Q: The target is ATP synthase subunit delta from Chlorobium limicola.

Its sequence is: MSSLIASRRYAWALLSAAEEGQFLDQATDALNSIKETLANSRDLVHVLRSPLINGDKKTHILEEVFKEIAGEKVMIFLRLLAHKKRAGQLPEIIGEYQKLLDEKNGVINVSINSAVMLSDEQAKDLVNKLANYTGKKVRAKMKLEEALLGGVTVKIEDTIIDGSVRHQLQMMKKFLLAGKL

The starting minibinder is: MSPAERRAARARKRKVLGLLYDEVKAMLAELDANPGGELSPEERRADREELLSMMADFEEEMRQ

Here is the predicted structure of the unmutated complex.
């Protein structure tokens, strides 16, 4: 049984309800703040995932930690998760929500690993070419990886690339290595 | 909290949960209308059961 499917269903429900109920910006901001808090607290994540802590106690913890940053509507969703023994899936639900939101907004996330530091101009040109080839907005993360032995790799997160897009990405990589970008 | 404020809070809670319920109901209808998806028959049954469980959970939470 895949818990990722359940997490995606909760994320889709929240995203769609937030749109219909006109609280999308509020929900998105709240979930981003919650994600940051969870990333900075290993103990909180451990508590939420513990089968030894009941739903009422998890509800209290979520209220104490998040009431001020989540807002009423997101807090209703968090209480539901705790009552139904799904609070431990909160990190995964937020991750799926962000993937769905990016997909809806036509945004792709790209990791660009390079053996040498790209100049600002090189990075901008690569991002622009990726946007043109994919027809999507590009959110790029640049990473220096000297182990690539003079190479550049591009990874598009959570997107299946058809063969023509893959070919175009290889040609951009070739131009970048030749210093023509 | 006054009785009027408590009634207003409960109404807002029911509205949010109702929106969640309606979205999952739409997902279930879409799943049932498209039997030839990427999911195996077992995965489809599990997904369907999850959606039904979510709807029941939302209804129960609305009563509280």
């Amino acid at each position: 049984m895949s818990s990722l499917i359940a997490s995606r269903r909760y994320a889709w429900a929240l995203l769609s309800a937030a749109e219909e109920g006109q609280f999308l910006d509020q929900a998105t901001d709240a979930l981003n703040s919650i994600k940051e808090t969870l990333a900075n607290s290993r103990d909180l994540v451990h508590v939420l995932r513990s089968p030894l802590i009941n739903g009422d106690k998890k509800t209290h913890i979520l209220e104490e930690v998040f009431k001020e940053i989540a807002g009423e509507k997101v807090m209703i969703f968090l209480r539901l998760l705790a009552h139904k023994k799904r609070a431990g899936q909160l990190p995964e639900i937020i991750g799926e929500y962000q993937k769905l939101l990016d997909e809806k907004n036509g945004v792709i996330n790209v990791s660009i690993n390079s053996a040498v530091m790209l100049s600002d101009e090189q990075a901008k040109d690569l991002v622009n070419k990726l946007a043109n080839y994919t027809g999507k907005k590009v959110r790029a993360k640049m990473k220096l990886e000297e182990a690539l032995l003079g190479g550049v790799t591009v990874k598009i997160e959570d997107t299946i690339i058809d063969g023509s897009v893959r070919h175009q990405l290889q040609m951009m990589k070739k131009f970048l290595l030749a210093g023509k970008l | 909290m006054s009785p009027a404020e408590r009634r207003a809070a409960r109404a807002r809670k029911r509205k949010v949960l109702g929106l969640l319920y309606d979205e999952v109901k739409a997902m279930l209808a879409e799943l049932d209308a498209n039997p030839g998806g990427e999911l195996s028959p077992e995965e489809r049954r599990a997904d369907r059961e999850e959606l039904l469980s979510m709807m029941a959970d939302f209804e129960e939470e609305m009563r509280q």

A: Every structure and binding outcome here is a prediction from a modelled interface, not a measurement.

Q: The first variant changes serine 53 to tyrosine and glutamate 60 to proline, both in the binder's second helix. What happens?

A: Predicted binding is reduced, so the starting design remains the parent sequence. Ser53 has no steady partner, whereas Tyr53 packs against the target's Lys84 and hydrogen bonds with it. However, Pro60 gives up Glu60's salt bridge to that lysine, and the binder's Glu61 loses its packing against target Leu80 and its hydrogen bond to target His83. Proline lacks the backbone hydrogen that a helix relies on and may distort this stretch, though the two changes are not separated.

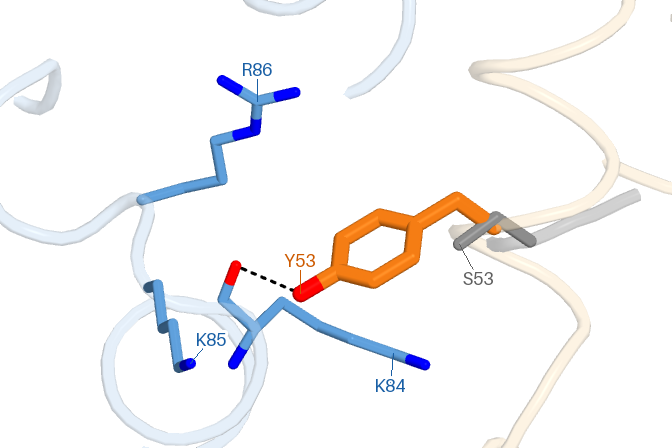
Serine 53 to tyrosine is shown with the old side chain gray, the new one orange, and target Lys84, Lys85 and Arg86 blue. These views use one predicted model apiece and draw its polar contacts as dashes; the text goes by what most predictions agree on, which may be fewer bonds.

Q: What about leucine 51 to aspartate, in the same helix?

A: The modelled interface improves, and this becomes the parent sequence. Leu51 only rests against the target's Arg9, while Asp51 forms a salt bridge with it. The binder's Met27, Asp47 and Glu50 also gain packing against that arginine. Pairing opposite charges probably outweighs the losses elsewhere: binder Leu19 leaves target Ala17, and binder Asp57 loses its salt bridge to target Lys84.

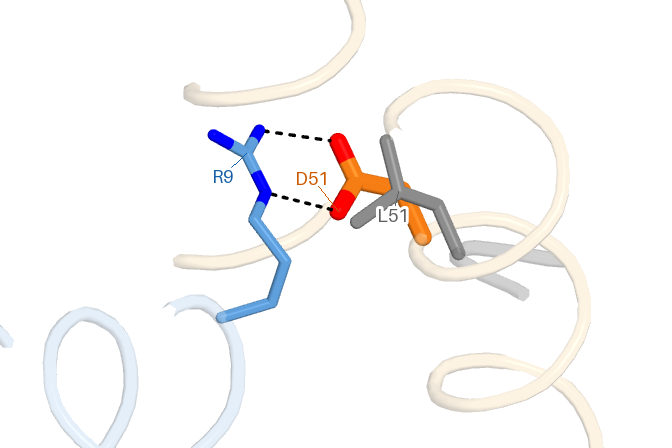
Leucine 51 to aspartate appears beside the target's Arg9.

Q: Further along that helix, how do aspartate 57 to threonine and glutamate 61 to isoleucine fare?

A: Predicted binding is greatly reduced. In the parent sequence, Asp57 lies against target Lys84, and Glu61 touches target Leu80 and His83, hydrogen bonding to the histidine. The variant cannot be placed reliably, so its contacts are unknown. Both replacements remove a negative charge and branch close to the backbone, which may suit this site poorly.

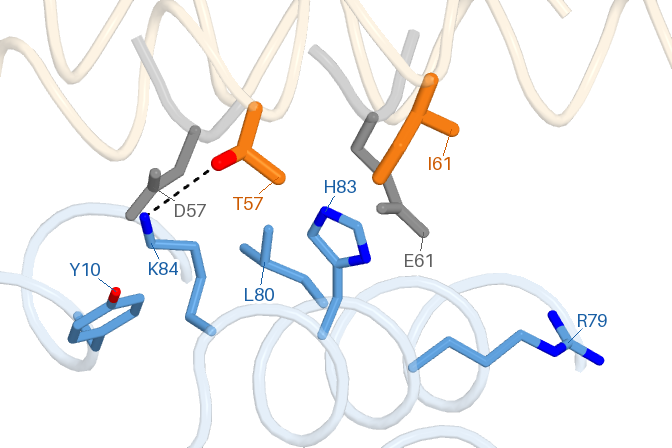
Aspartate 57 to threonine and glutamate 61 to isoleucine are drawn with target Tyr10, Arg79, Leu80, His83 and Lys84.

Q: And glutamate 61 to isoleucine alone?

A: The modelled interface deteriorates sharply, again with no dependable binding position. This change is therefore damaging even with the binder's Asp57 intact. An isoleucine side chain cannot hydrogen bond to target His83 as glutamate does, which may be part of the cost.

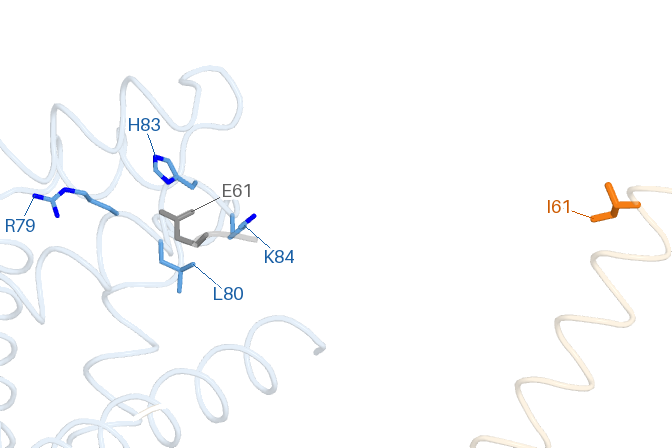
Glutamate 61 to isoleucine is overlaid on the earlier design's pose, near target Arg79, Leu80, His83 and Lys84.

Q: What comes of arginine 12 to asparagine in the first helix, with methionine 54 to leucine in the second?

A: There is a large reduction in predicted binding. The parent's Arg12 forms a salt bridge with target Glu72, and its Met54 nestles against target Arg9 and Tyr10. Short, neutral asparagine cannot supply that bridge, and branched leucine may fit less easily than flexible methionine. The variant's placement is uncertain, and either change could be responsible.

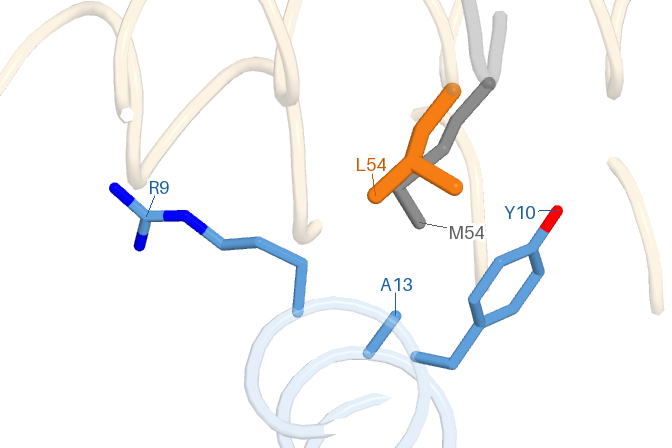
Methionine 54 to leucine is seen with target Arg9, Tyr10 and Ala13.

Q: Suppose the binder changes aspartate 51 to leucine and glutamate 61 to aspartate?

A: The modelled interface deteriorates badly, leaving no trustworthy arrangement to inspect. Restoring Leu51 removes the charge that pairs with target Arg9, undoing the earlier gain. Asp61 stays acidic but is one carbon shorter than glutamate, so it may fall short of target His83. Its share of the loss is unknown.

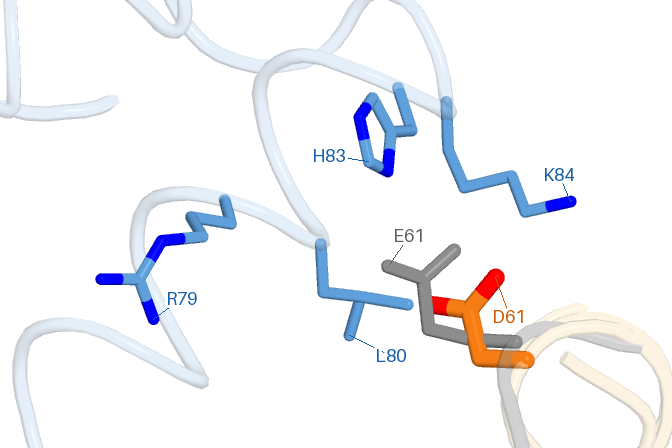
Glutamate 61 to aspartate is laid onto the earlier design's pose, beside target Arg79, Leu80, His83 and Lys84.

Q: How does the second helix take methionine 54 to tyrosine with aspartate 57 to isoleucine?

A: Predicted binding is much reduced, and the binder's position is unresolved. A rigid ring may crowd the space Met54 occupies beside target Arg9 and Tyr10, while isoleucine removes an acid next to target Lys84. Both explanations are inferred from the parent's contacts.

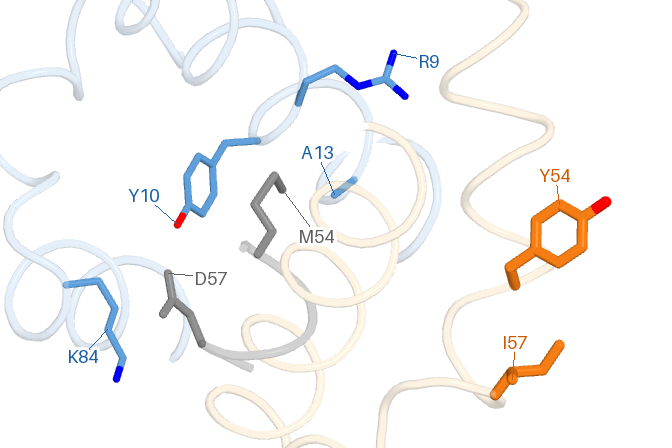
Methionine 54 to tyrosine and aspartate 57 to isoleucine are superimposed on the earlier pose, with target Arg9, Tyr10, Ala13 and Lys84.

Q: What about lysine 13 to methionine and aspartate 57 to glutamine, one in each binder helix?

A: This pair greatly reduces predicted binding. The parent's Lys13 leans on target Ile76, and its Asp57 on target Lys84. Methionine looks a reasonable neighbour for isoleucine, and glutamine remains polar, though uncharged. Without a reliable model of the complex, the contacts do not explain so large a loss.

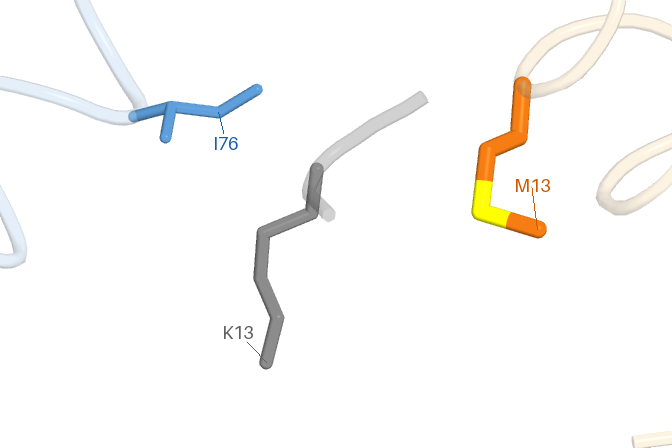
Lysine 13 to methionine is placed on the earlier design's pose, next to target Ile76.

Q: And aspartate 47 to lysine with glutamate 61 to aspartate, both in the second helix?

A: The modelled interface deteriorates severely, and no clear pose emerges. The parent's Asp47 forms a salt bridge with target Arg9, so lysine would probably turn attraction into repulsion. The shortened acid at binder position 61 may contribute too.

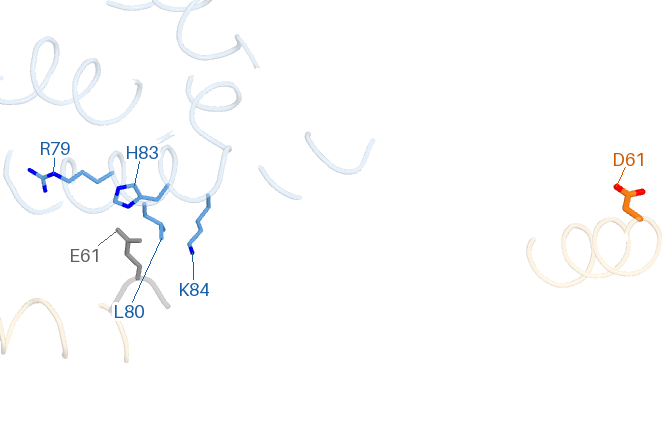
Target Arg79, Leu80, His83 and Lys84 accompany glutamate 61 to aspartate, overlaid on the earlier pose.

Q: What does glutamate 61 to tryptophan do by itself?

A: Predicted binding is strongly reduced. Trp61 packs against target Arg79, Leu80 and His83, but the hydrogen bond to His83 is gone. Elsewhere, the binder's Leu20, Glu50 and Phe58 lose their packing with target Phe77, Arg9 and Tyr10, respectively. Despite new contacts, including a hydrogen bond from binder Glu50 to target Tyr10, the bulky ring seems to shift the binder into a poorer fit.

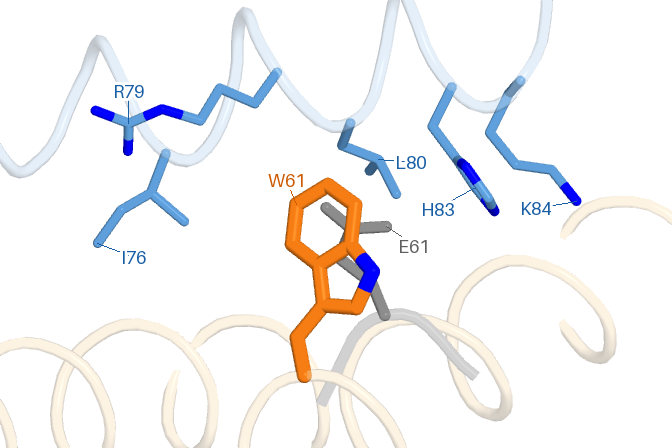
Glutamate 61 to tryptophan is shown among target Ile76, Arg79, Leu80, His83 and Lys84.

Q: How about aspartate 57 to tyrosine together with glutamate 61 to tyrosine?

A: Predicted binding is essentially unchanged, and the parent sequence stays. Tyr61 only grazes target His83, but Tyr57 extends beyond the old contact with target Lys84 to cover Leu80 and His83. It may be taking over the patch that Glu61 normally holds, though no variant tests Tyr57 alone.

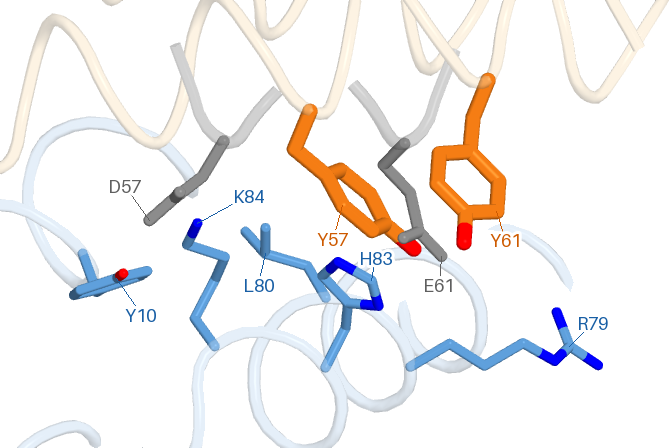
Aspartate 57 to tyrosine and glutamate 61 to tyrosine appear with target Tyr10, Arg79, Leu80, His83 and Lys84.

Q: What if the only change is glutamate 61 to alanine?

A: The modelled interface deteriorates greatly. Ala61 scarcely reaches target Leu80 and loses His83 altogether, and a restored salt bridge from binder Asp57 to target Lys84 does not compensate. Since alanine suits helices and is unlikely to crowd anything, the result suggests that glutamate's own packing and hydrogen bond matter.

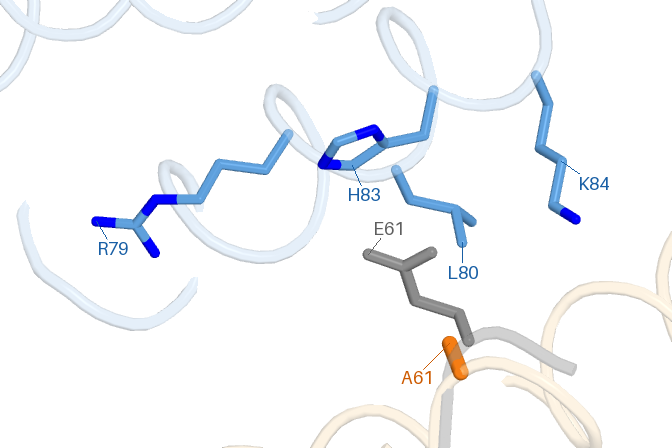
Glutamate 61 to alanine is drawn near target Arg79, Leu80, His83 and Lys84.

Q: What follows from methionine 27 to leucine in the first helix and methionine 54 to lysine in the second?

A: Predicted binding is sharply reduced, with no credible placement on the target. The parent's Met27 touches target Arg9, Trp12 and Ala13, and its Met54 meets Arg9 and Tyr10. Lysine would bring a positive charge close to that arginine, and leucine may lack methionine's reach. Their effects cannot be separated here.

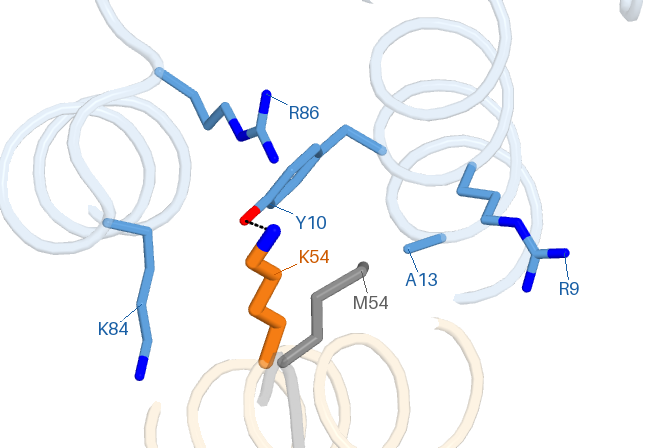
Methionine 54 to lysine is pictured with target Arg9, Tyr10, Ala13, Lys84 and Arg86.

Q: How does glutamate 23 to alanine, in the first helix, fare with glutamate 61 to methionine?

A: The modelled interface deteriorates by a wide margin. The parent's Glu23 lies against target Ser16 and Ala17, close to the like charge of target Glu20. Ala23 removes that charge and touches target Ala13 instead. Met61 keeps contact with target Leu80 but loses His83. Given the single changes at binder position 61, that loss is the likelier cause.

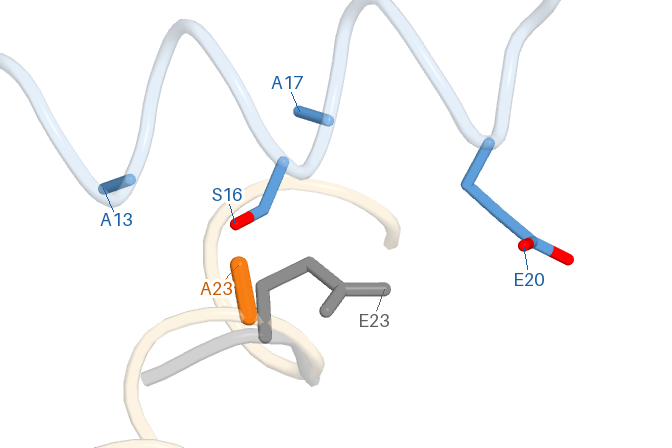
Glutamate 23 to alanine is shown beside target Ala13, Ser16, Ala17 and Glu20.

Q: And glutamate 23 to asparagine with aspartate 47 to glutamate?

A: Predicted binding is improved, and both changes join Asp51 in the parent sequence. Asn23 still touches target Ser16 and now hydrogen bonds to target Glu20, replacing a probable repulsion. Glu47 keeps the packing and salt bridge that aspartate makes with target Arg9. Binder Leu19 regains target Ala17, while binder Phe58 loses target Tyr10. The new hydrogen bond is a plausible contributor, but the gain belongs to the pair.

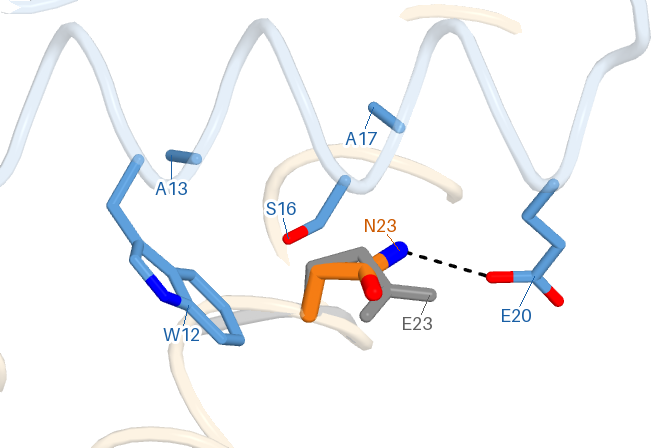
Glutamate 23 to asparagine appears with target Trp12, Ala13, Ser16, Ala17 and Glu20.

Q: On that parent, what about leucine 19 to tryptophan in the first helix and methionine 54 to phenylalanine in the second?

A: The modelled interface deteriorates steeply. The parent's Leu19 fits against target Ala17 and Glu20, and its Met54 against target Arg9 and Tyr10. Aromatic rings may be too bulky at either site, but the variant's pose is too uncertain to tell.

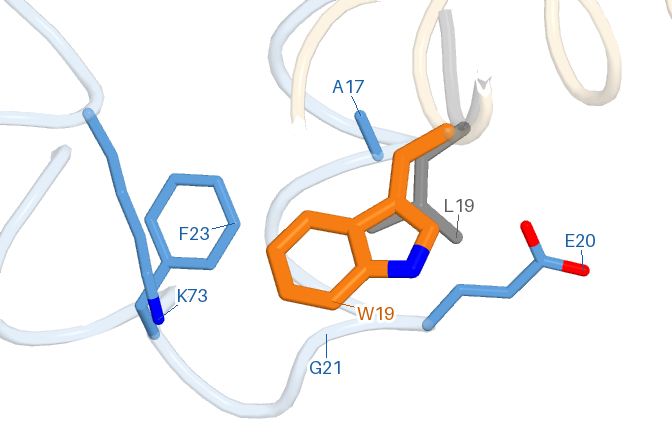
Leucine 19 to tryptophan is overlaid on the earlier pose, with target Ala17, Glu20, Gly21, Phe23 and Lys73.

Q: What happens with alanine 46 to tyrosine and methionine 54 to tryptophan, both in the second helix?

A: Predicted binding is heavily reduced, so neither change is kept. The parent's Ala46 just brushes target Ile5, while its Met54 sits against target Arg9 and Tyr10. Both replacements are much larger, so crowding is possible, although there is no reliable structure to confirm it.

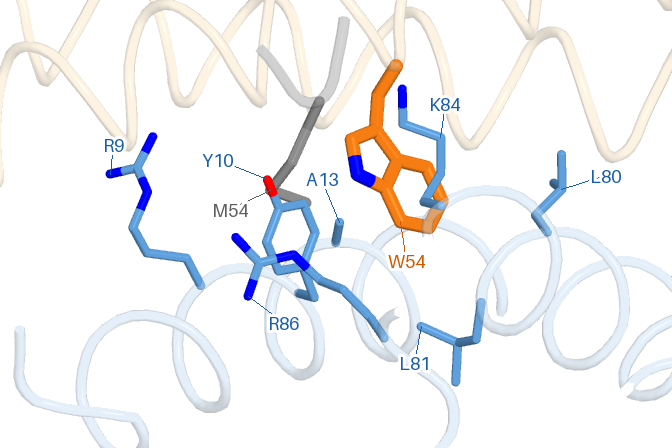
Methionine 54 to tryptophan is drawn among target Arg9, Tyr10, Ala13, Leu80, Leu81, Lys84 and Arg86.

Q: Which design comes out best overall?

A: It is the one carrying glutamate 23 to asparagine, aspartate 47 to glutamate and leucine 51 to aspartate. Its predicted binding is greatly improved over the start, and its interface is modelled with confidence.

Its sequence is: MSPAERRAARARKRKVLGLLYDNVKAMLAELDANPGGELSPEERRAEREEDLSMMADFEEEMRQ

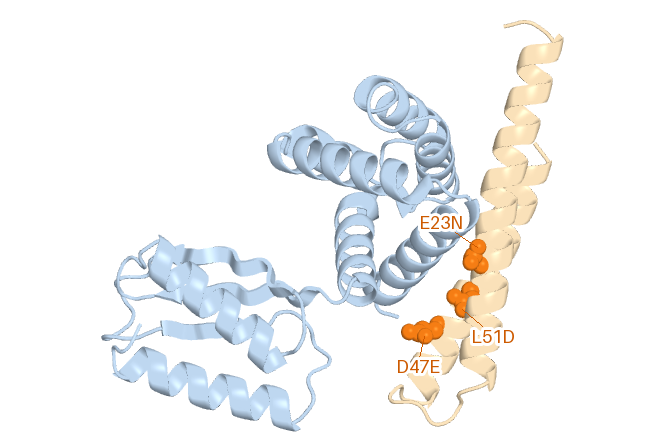
The whole final complex shows the target in pale blue and the binder in pale orange, with side chains that differ from the start as orange spheres.

Q: So what does this target want from a binder?

A: The predictions favor acids facing its basic residues: binder Glu47 and Asp51 at target Arg9, Glu50 at target Arg86, and Asp57 and Glu60 at target Lys84. Opposite the target's acids, the best design has Arg12 pairing with Glu72 and neutral Asn23 donating a hydrogen bond to Glu20. The binder's Val16, Leu17, Leu20 and Phe58 supply nonpolar packing across target Ala13, Ala17, Ile76, Phe77 and Leu80, though no variant tests them.

The predictions also favor keeping binder Glu61, which is long and polar enough to reach target Leu80 and hydrogen bond to His83. Its replacement breaks even only when tyrosines occupy both 57 and 61. Flexible Met54 seems worth keeping in the binder too, although every replacement comes with a second change. With the same caution about paired changes, the things to avoid are proline within the second helix, positive charges near target Arg9, and large rings at binder positions 19 and 54.